Redesigning an antibody Fv against a putative Se/S carrier protein-like domain

The starting design was an antibody Fv modelled against a putative Se/S carrier protein-like domain-containing protein from Syntrophomonadaceae.

Target: MDKSLFRTNDYCLFTFGSTSHALKAEAHLKRIGANFITIPTLREISASCGLSIKMYCDNREAYYCSIKENNILVDGVYHVTKRGNKLELQKIEGK

Starting Fv: VH: EVQLVESGGGLVQPGRSLRLSCAASGFTFDDYTMHWVRQAPGKGLEWVSGILYDGSLKGYADSVKGRFTISRDNAKNSLYLQMNSLRAEDTALYYCAKWGWSYFDDTFGFDVWGQGTMVTVSS VL: DIQMTQSPSSVSASVGDRVTITCRATQGIRAALAWYQQKPGKAPKLLIYAADILQSGVPSRFSGSGSGTDFTLTISSLQPEDFATYYCQQFTVITSTFGGGTKVEIK

Backbone model:
């Protein structure tokens, strides 16, 4: 497994409206062998659920579609870039 | 200089309650998920409970579910474990542990531990 | 819940030996695994996280490998300070499970 996802400074996040959807998404992505990490929702994001899914941005569309097809609701999709101790956060449109 | 100091352990009878505290210093406490881990004398480590940085989500081991409640007071840099209906098998050294991930810290492990507070449950 | 099975439960070794400890999860955890060292009377110390990332300050003779369900901690050349008990741990954001531990003893 590629360990670089644990260290990457440029990634995408799914956020969720509830813990139930976050846990279902985690279970689903594990089942399909997706490359992701579950992390606490970033403090800068106003979300109902404190769990988020981190992934390489190249995978975000495939994972989003797979989750949606399984009736799991994603609340938001974000692009994160970390430079030193600074964090840039962009909400991705069309979500 | 990063420290976690547990307190509140002691000798109690089965069925009684005890409240553990953990005082944190030397880091920004409310950036980190916090946990309790216990170790019975001569035995291995057993994860007990965890709580998200803002307290919004809590997890428990099956062995303590319904009896123990984790909480935190970020204004006081303190973590707590309320232990009700104590049993002999809860006898252990209880550690406070910091999970090392934050938005600028990529340590996915317990990187800071206290020295523990001993809980003995005996008739 | 995910169970972590650690083997061997103990190993007897000499200084300079290569020591290998294994950890198995009951279901896939990808690379969400950490290794700890614990000496008697002391709190555990994080050695490795994410299966193979060395924690700052940990000597390079320690290494981790594996993904999915099967994981290995290797000490390439055992030193006197490495006699301790070692634990694997699977982690999520708010939950965790430890292996049963492996005691590394002087032969």
């Amino acid at each position: 497994m590629d360990k670089s996802l644990f260290r990457t400074n440029d990634y995408c996040l799914f956020t969720f409206g509830s813990t139930s959807h976050a846990l279902k998404a985690e279970a689903h992505l594990k089942r399909i062998g997706a490359n992701f990490i579950t992390i606490p929702t970033l403090r800068e994001i106003s979300a109902s659920c404190g769990l988020s899914i981190k992934m390489y941005c190249d995978n975000r569309e495939a994972y989003y579609c797979s989750i949606k097809e399984n009736n799991i609701l994603v609340d938001g999709v974000y692009h994160v870039t970390k430079r030193g101790n600074k964090l840039e956060l962009q909400k991705i449109e069309g979500k | 200089e990063v420290q976690l100091v547990e307190s509140g352990g002691g000798l109690v009878q089965p069925g009684r309650s005890l409240r553990l505290s953990c005082a944190a210093s030397g880091f920004t406490f409310d950036d980190y998920t916090m946990h309790w881990v216990r170790q019975a004398p001569g035995k291995g480590l057993e994860w007990v409970s965890g709580i998200l940085y803002d307290g919004s989500l809590k997890g428990y081991a099956d062995s303590v579910k319904g009896r123990f409640t984790i909480s935190r007071d970020n204004a006081k840099n303190s973590l707590y474990l309320q232990m009700n209906s104590l049993r002999a098998e809860d006898t252990a050294l209880y550690y406070c542990a910091k999970w090392g991930w934050s938005y600028f810290d990529d340590t996915f492990g317990f990187d800071v531990w206290g020295q523990g507070t001993m809980v003995t449950v005996s008739s | 819940d995910i169970q972590m099975t650690q083997s061997p439960s103990s190993v007897s070794a000499s200084v300079g030996d290569r020591v290998t400890i294994t950890c198995r999860a009951t279901q896939g955890i990808r690379a969400a695994l950490a290794w700890y060292q614990q000496k008697p009377g002391k709190a555990p110390k994080l050695l490795i996280y994410a299966a193979d990332i060395l924690q700052s300050g940990v000597p390079s003779r320690f290494s981790g490998s594996g993904s999915g369900t099967d994981f290995t901690l290797t000490i390439s050349s055992l030193q006197p300070e490495d006699f301790a008990t070692y634990y694997c741990q699977q982690f999520t954001v708010i939950t965790s499970t430890f292996g049963g531990g492996t005691k590394v003893e002087i032969k």

The heavy chain covered target I39, P40 and L42 with hydrophobic side chains and formed salt bridges to R43 and K82. The light chain lay mainly against the target's helical K3, F6 and R7. Numbering is sequential along each chain. All structures and outcomes here were predicted, and none was checked by experiment. Each variant was built on and compared with the incumbent, the best design up to then.

Heavy-chain D31T and W101Q with light-chain V93L left computed binding about level. T31 lost the salt bridge to target R43, and L93 kept T38 and L51 but lost I39 and P40. Q101 traded contact with I39 and L42 for a hydrogen bond to the T38 backbone, which may have offset some losses. The starting design remained the incumbent.

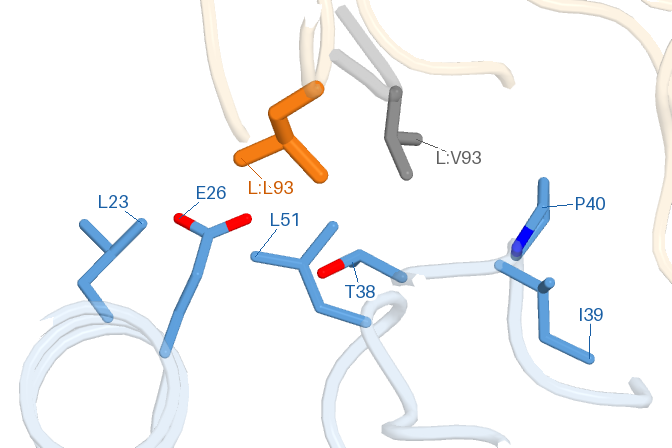
Light-chain V93L near target T38, I39, P40 and L51, with the old side chain gray, the new one orange and target residues blue. In every panel, a dashed line is a polar contact in that particular model; the text follows the consensus of the predictions, so the two can differ.

Heavy-chain L57M and W101L plus light-chain A50V were predicted to bind worse. M57 added target T19 and L23, and V50 added K3, but the smaller L101 no longer reached L42 and light-chain A31 lost F6. Those losses may have outweighed the gains.

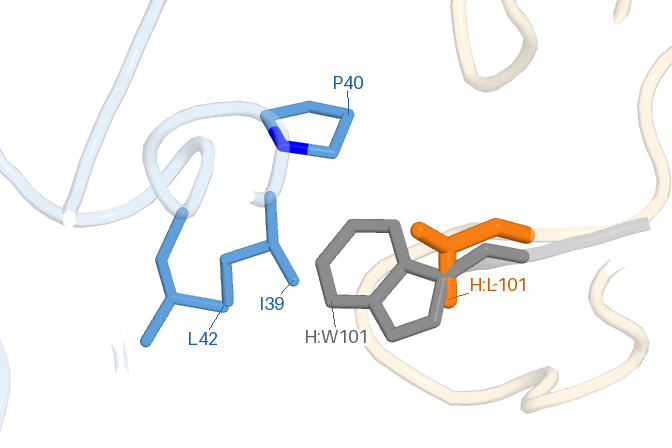
Heavy-chain W101L beside target I39, P40 and L42.

With heavy-chain D30S, D106Y and F108Y, computed binding went down sharply. S30 kept the backbone hydrogen bond to target R43. In CDR-H3, Y106 leaned on R7 but gave up the K82 salt bridge, while Y108 kept F6 and lost I37 and I39, perhaps because a hydroxyl suited that nonpolar patch poorly.

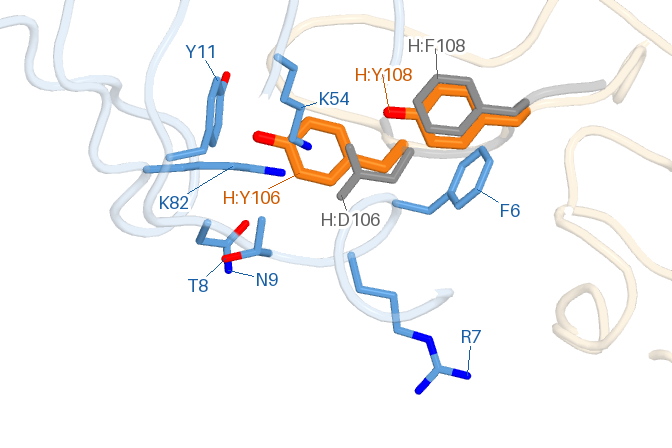
Heavy-chain D106Y and F108Y near target F6, R7 and K82.

The variant carrying heavy-chain S56T, W101F and D106S was inferior by the score. T56 lost a marginal contact with target G50, F101 fell short of L42, and S106 had no charge to pair with K82. The latter two losses echoed earlier ones, though neither was isolated.

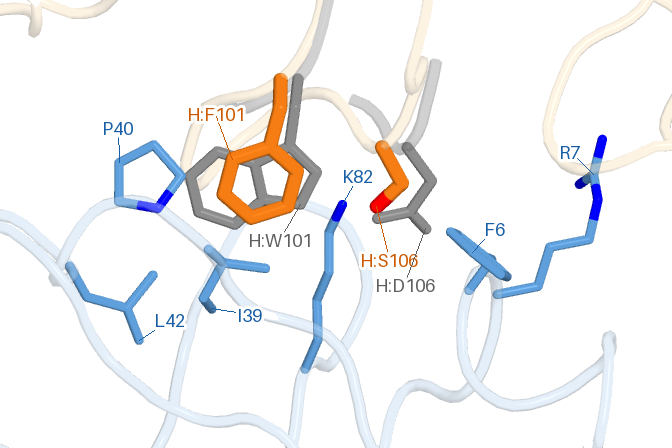
Heavy-chain W101F and D106S with target I39, P40, L42 and K82.

Heavy-chain L57Y together with light-chain I53F was predicted to bind better. In CDR-H2, Y57 extended from target L51 to T19 and L23, while F53 in CDR-L2 kept K3 and R7. Broader ring surfaces may have helped, but M57 had reached the same residues in an inferior variant, so reach alone was no guarantee. Both replacements were carried forward.

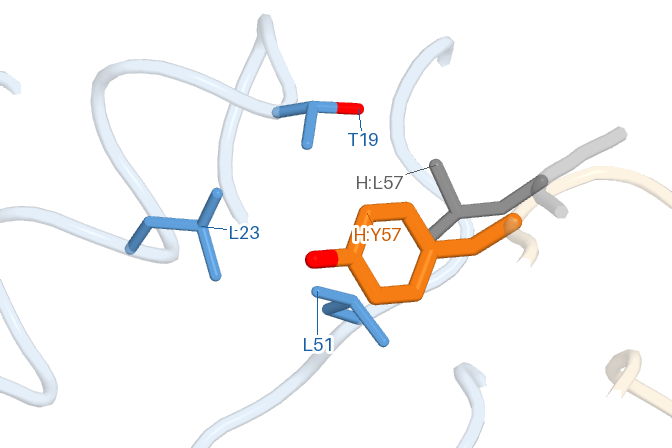
Heavy-chain L57Y beside target T19, L23 and L51.

Heavy-chain D106I with light-chain A50Q and F53W was far inferior by the score. The old residues had engaged target K82, F6, K3 and R7, but the variant could not be placed reliably on the target, so there were no new contacts to explain the result.

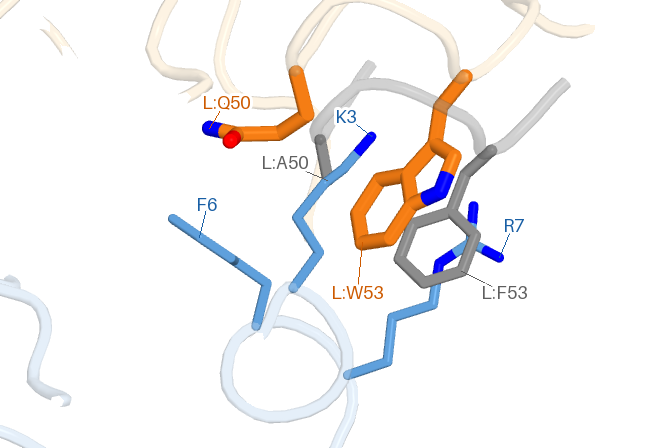
Light-chain F53W and A50Q with target K3, F6 and R7.

Light-chain A32L, alone, was predicted to stabilize the complex. The CDR-L1 alanine had only grazed target F6, whereas leucine sat against the ring. Light-chain F53 also gained F6 while F91 lost it, suggesting a rearranged fit around this exposed aromatic residue. L32 joined the incumbent.

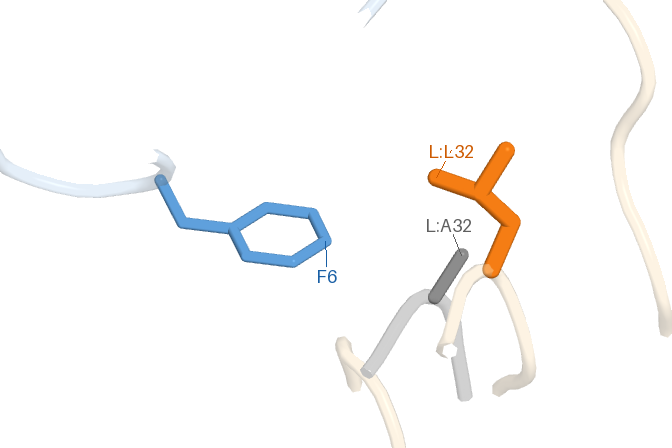
Light-chain A32L next to target F6.

Computed binding fell steeply with heavy-chain F108M and light-chain R30V and A50F. M108 lost target I37. V30 lost F36, including a backbone hydrogen bond, and hardly reached M1. F50 spread over M1, K3 and F6, but light-chain L32 lost F6, possibly through crowding.

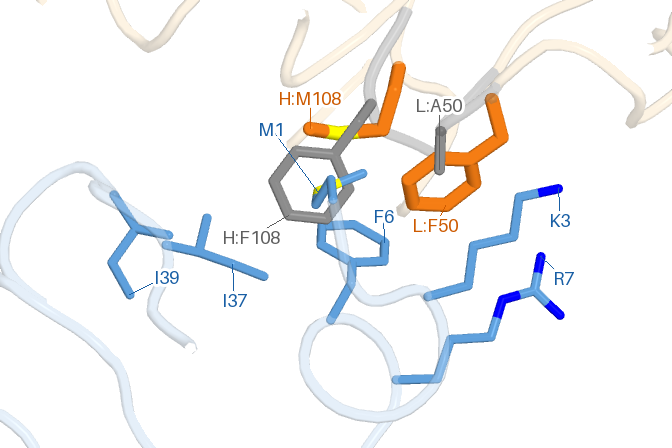
Light-chain A50F and heavy-chain F108M near target M1, K3, F6 and I37.

Heavy-chain Y57K and light-chain T92F were predicted to destabilize the complex greatly. K57 hydrogen-bonded to target T19 but left L51, a nonpolar partner ill suited to a charge. F92, replacing a threonine that had skimmed E26, met L23, E26 and T38, while light-chain R30 lost its hydrogen bond to F36. Either replacement could have been responsible.

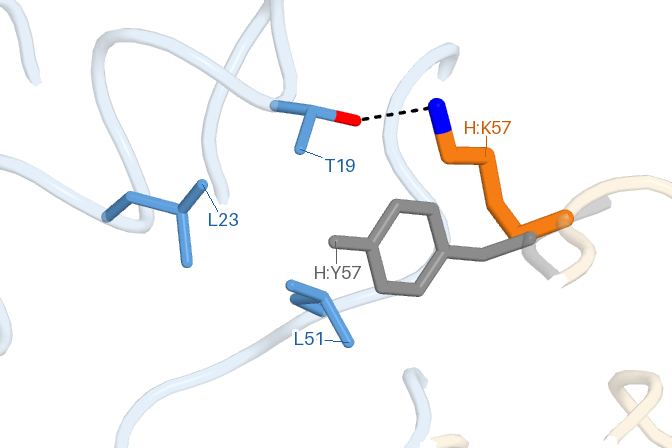
Heavy-chain Y57K with target T19, L23 and L51.

The combination of heavy-chain Y103R with light-chain G28E and Q90Y was superior by the score. Y103 in CDR-H3 had contacted target L42, L87 and the K82 backbone. R103 kept L87 and formed a salt bridge with E44, despite lying against the like-charged R43. E28 lost a backbone hydrogen bond to K30, which Y90 now brushed. The salt bridge was a plausible but unproven cause, and all three replacements were kept.

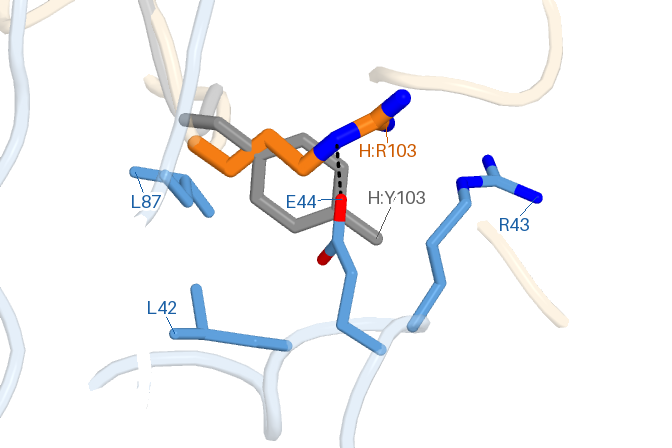
Heavy-chain Y103R among target L42, R43, E44 and L87.

Heavy-chain Y53E and R103H sent computed binding down. E53 kept target P40 but lost R43 and the hydrogen bonds to the T41 and R43 backbone. H103 retained R43 without E44 or L87. Both sides of this target loop were thus held less fully.

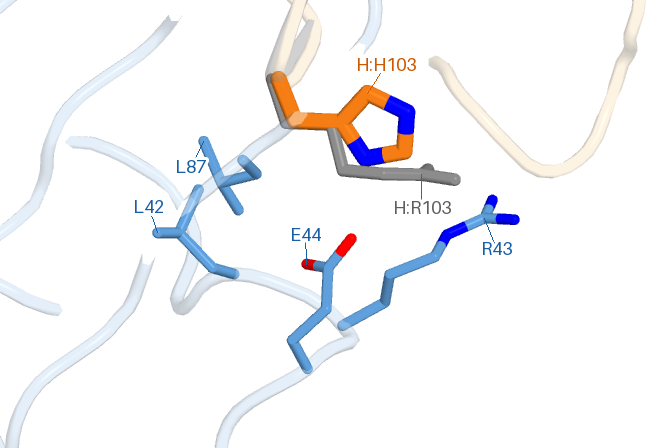
Heavy-chain R103H near target R43, E44 and L87.

Reverting with heavy-chain R103Y, alongside light-chain D52A and Y90F, gave a variant predicted to bind worse. Y103 contacted only target L87, and F90 had no lasting partner. The salt bridges from position 103 to E44 and from position 52 to K3 vanished together, so their costs could not be separated.

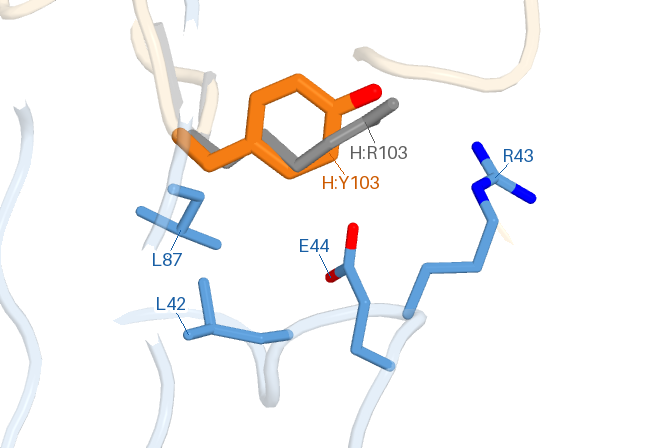
Heavy-chain R103Y near target R43, E44 and L87.

Light-chain L32Q made little difference to computed binding and was not kept. Glutamine only skimmed target F6, but light-chain F91 regained that contact. Alanine had also made little contact here, so the contacts did not explain why glutamine matched leucine.

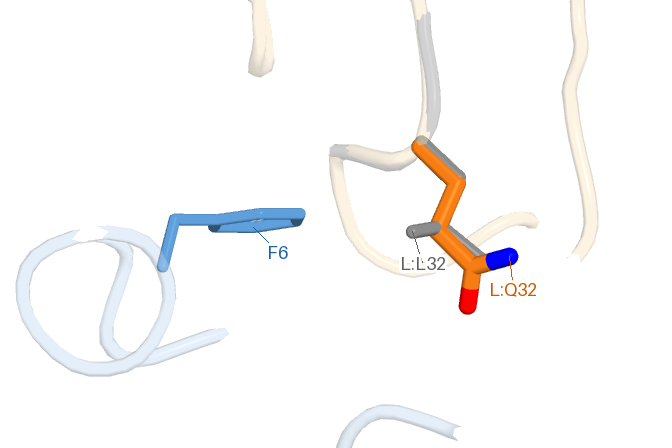
Light-chain L32Q beside target F6.

Light-chain F53H was about equal by the score, and phenylalanine stayed. Histidine kept target R7 but lost K3 and F6, while the backbone of light-chain G66 gained a hydrogen bond to K3, perhaps compensating.

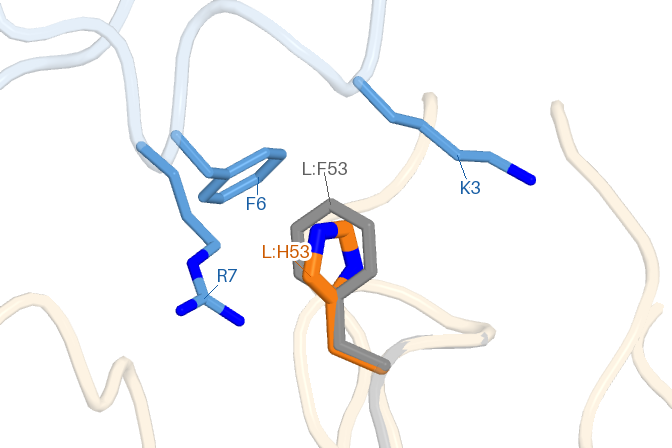
Light-chain F53H with target K3, F6 and R7.

Heavy-chain Y53F with light-chain A50H and F53V was predicted to bind much worse. Without its hydroxyl, heavy-chain F53 still met target P40 and R43 but lost the hydrogen bonds to the loop backbone. H50 kept F6, while V53 lost K3 and F6 and scarcely reached R7. Heavy-chain W101 also lost L42, hinting at a wider loosening.

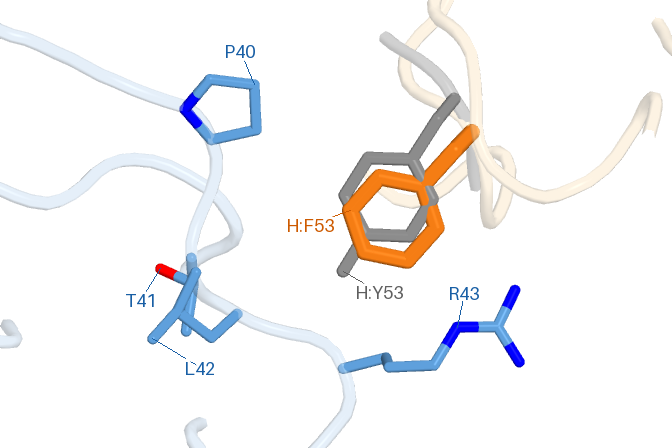
Heavy-chain Y53F beside target P40, T41 and R43.

With light-chain D52Q, computed binding was essentially unchanged, and the incumbent stood. Glutamine exchanged the salt bridge to target K3 for a hydrogen bond, suggesting that a neutral polar partner was enough.

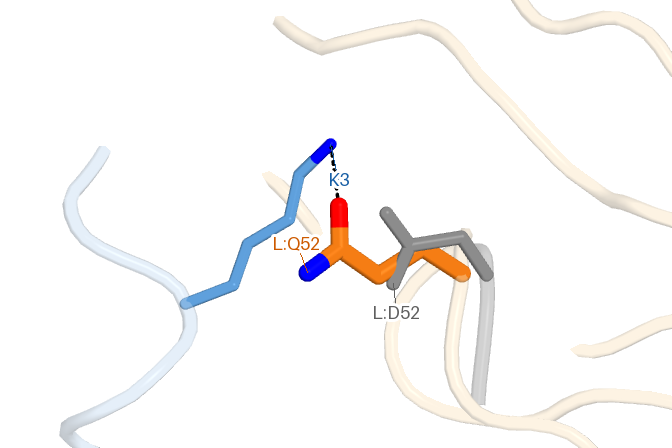
Light-chain D52Q next to target K3.

The best design overall carried heavy-chain L57Y and Y103R and light-chain G28E, A32L, I53F and Q90Y. It was predicted to bind far better than the start, with a confidently modelled interface.

Final Fv: VH: EVQLVESGGGLVQPGRSLRLSCAASGFTFDDYTMHWVRQAPGKGLEWVSGILYDGSYKGYADSVKGRFTISRDNAKNSLYLQMNSLRAEDTALYYCAKWGWSRFDDTFGFDVWGQGTMVTVSS VL: DIQMTQSPSSVSASVGDRVTITCRATQEIRALLAWYQQKPGKAPKLLIYAADFLQSGVPSRFSGSGSGTDFTLTISSLQPEDFATYYCQYFTVITSTFGGGTKVEIK

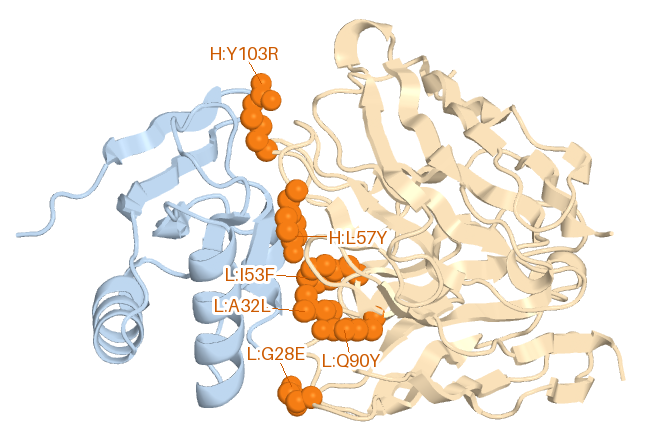
The final complex, with the target pale blue, the binder pale orange and side chains that differ from the start as orange spheres.

On the heavy chain, the predictions favored aromatic cover for the target's nonpolar surface: F108 on F6, I37 and I39, W101 on I39, P40 and L42, and Y57 on T19 and L51. They also favored a hydrogen-bonding Y53 at the T41 and R43 backbone, acidic D106 facing K82, and basic R103 facing E44. On the light chain, they favored a long R30 reaching F36, a small A50 beside F6, leucine or glutamine at 32, a ring at 53 against R7, and a polar partner for K3 at 52.

The changes to avoid, by these predictions, were enlarging light-chain A50 and replacing heavy-chain Y53, D106 or F108, since every variant that did so was inferior. Those replacements always came with others, however, so the evidence against each was circumstantial.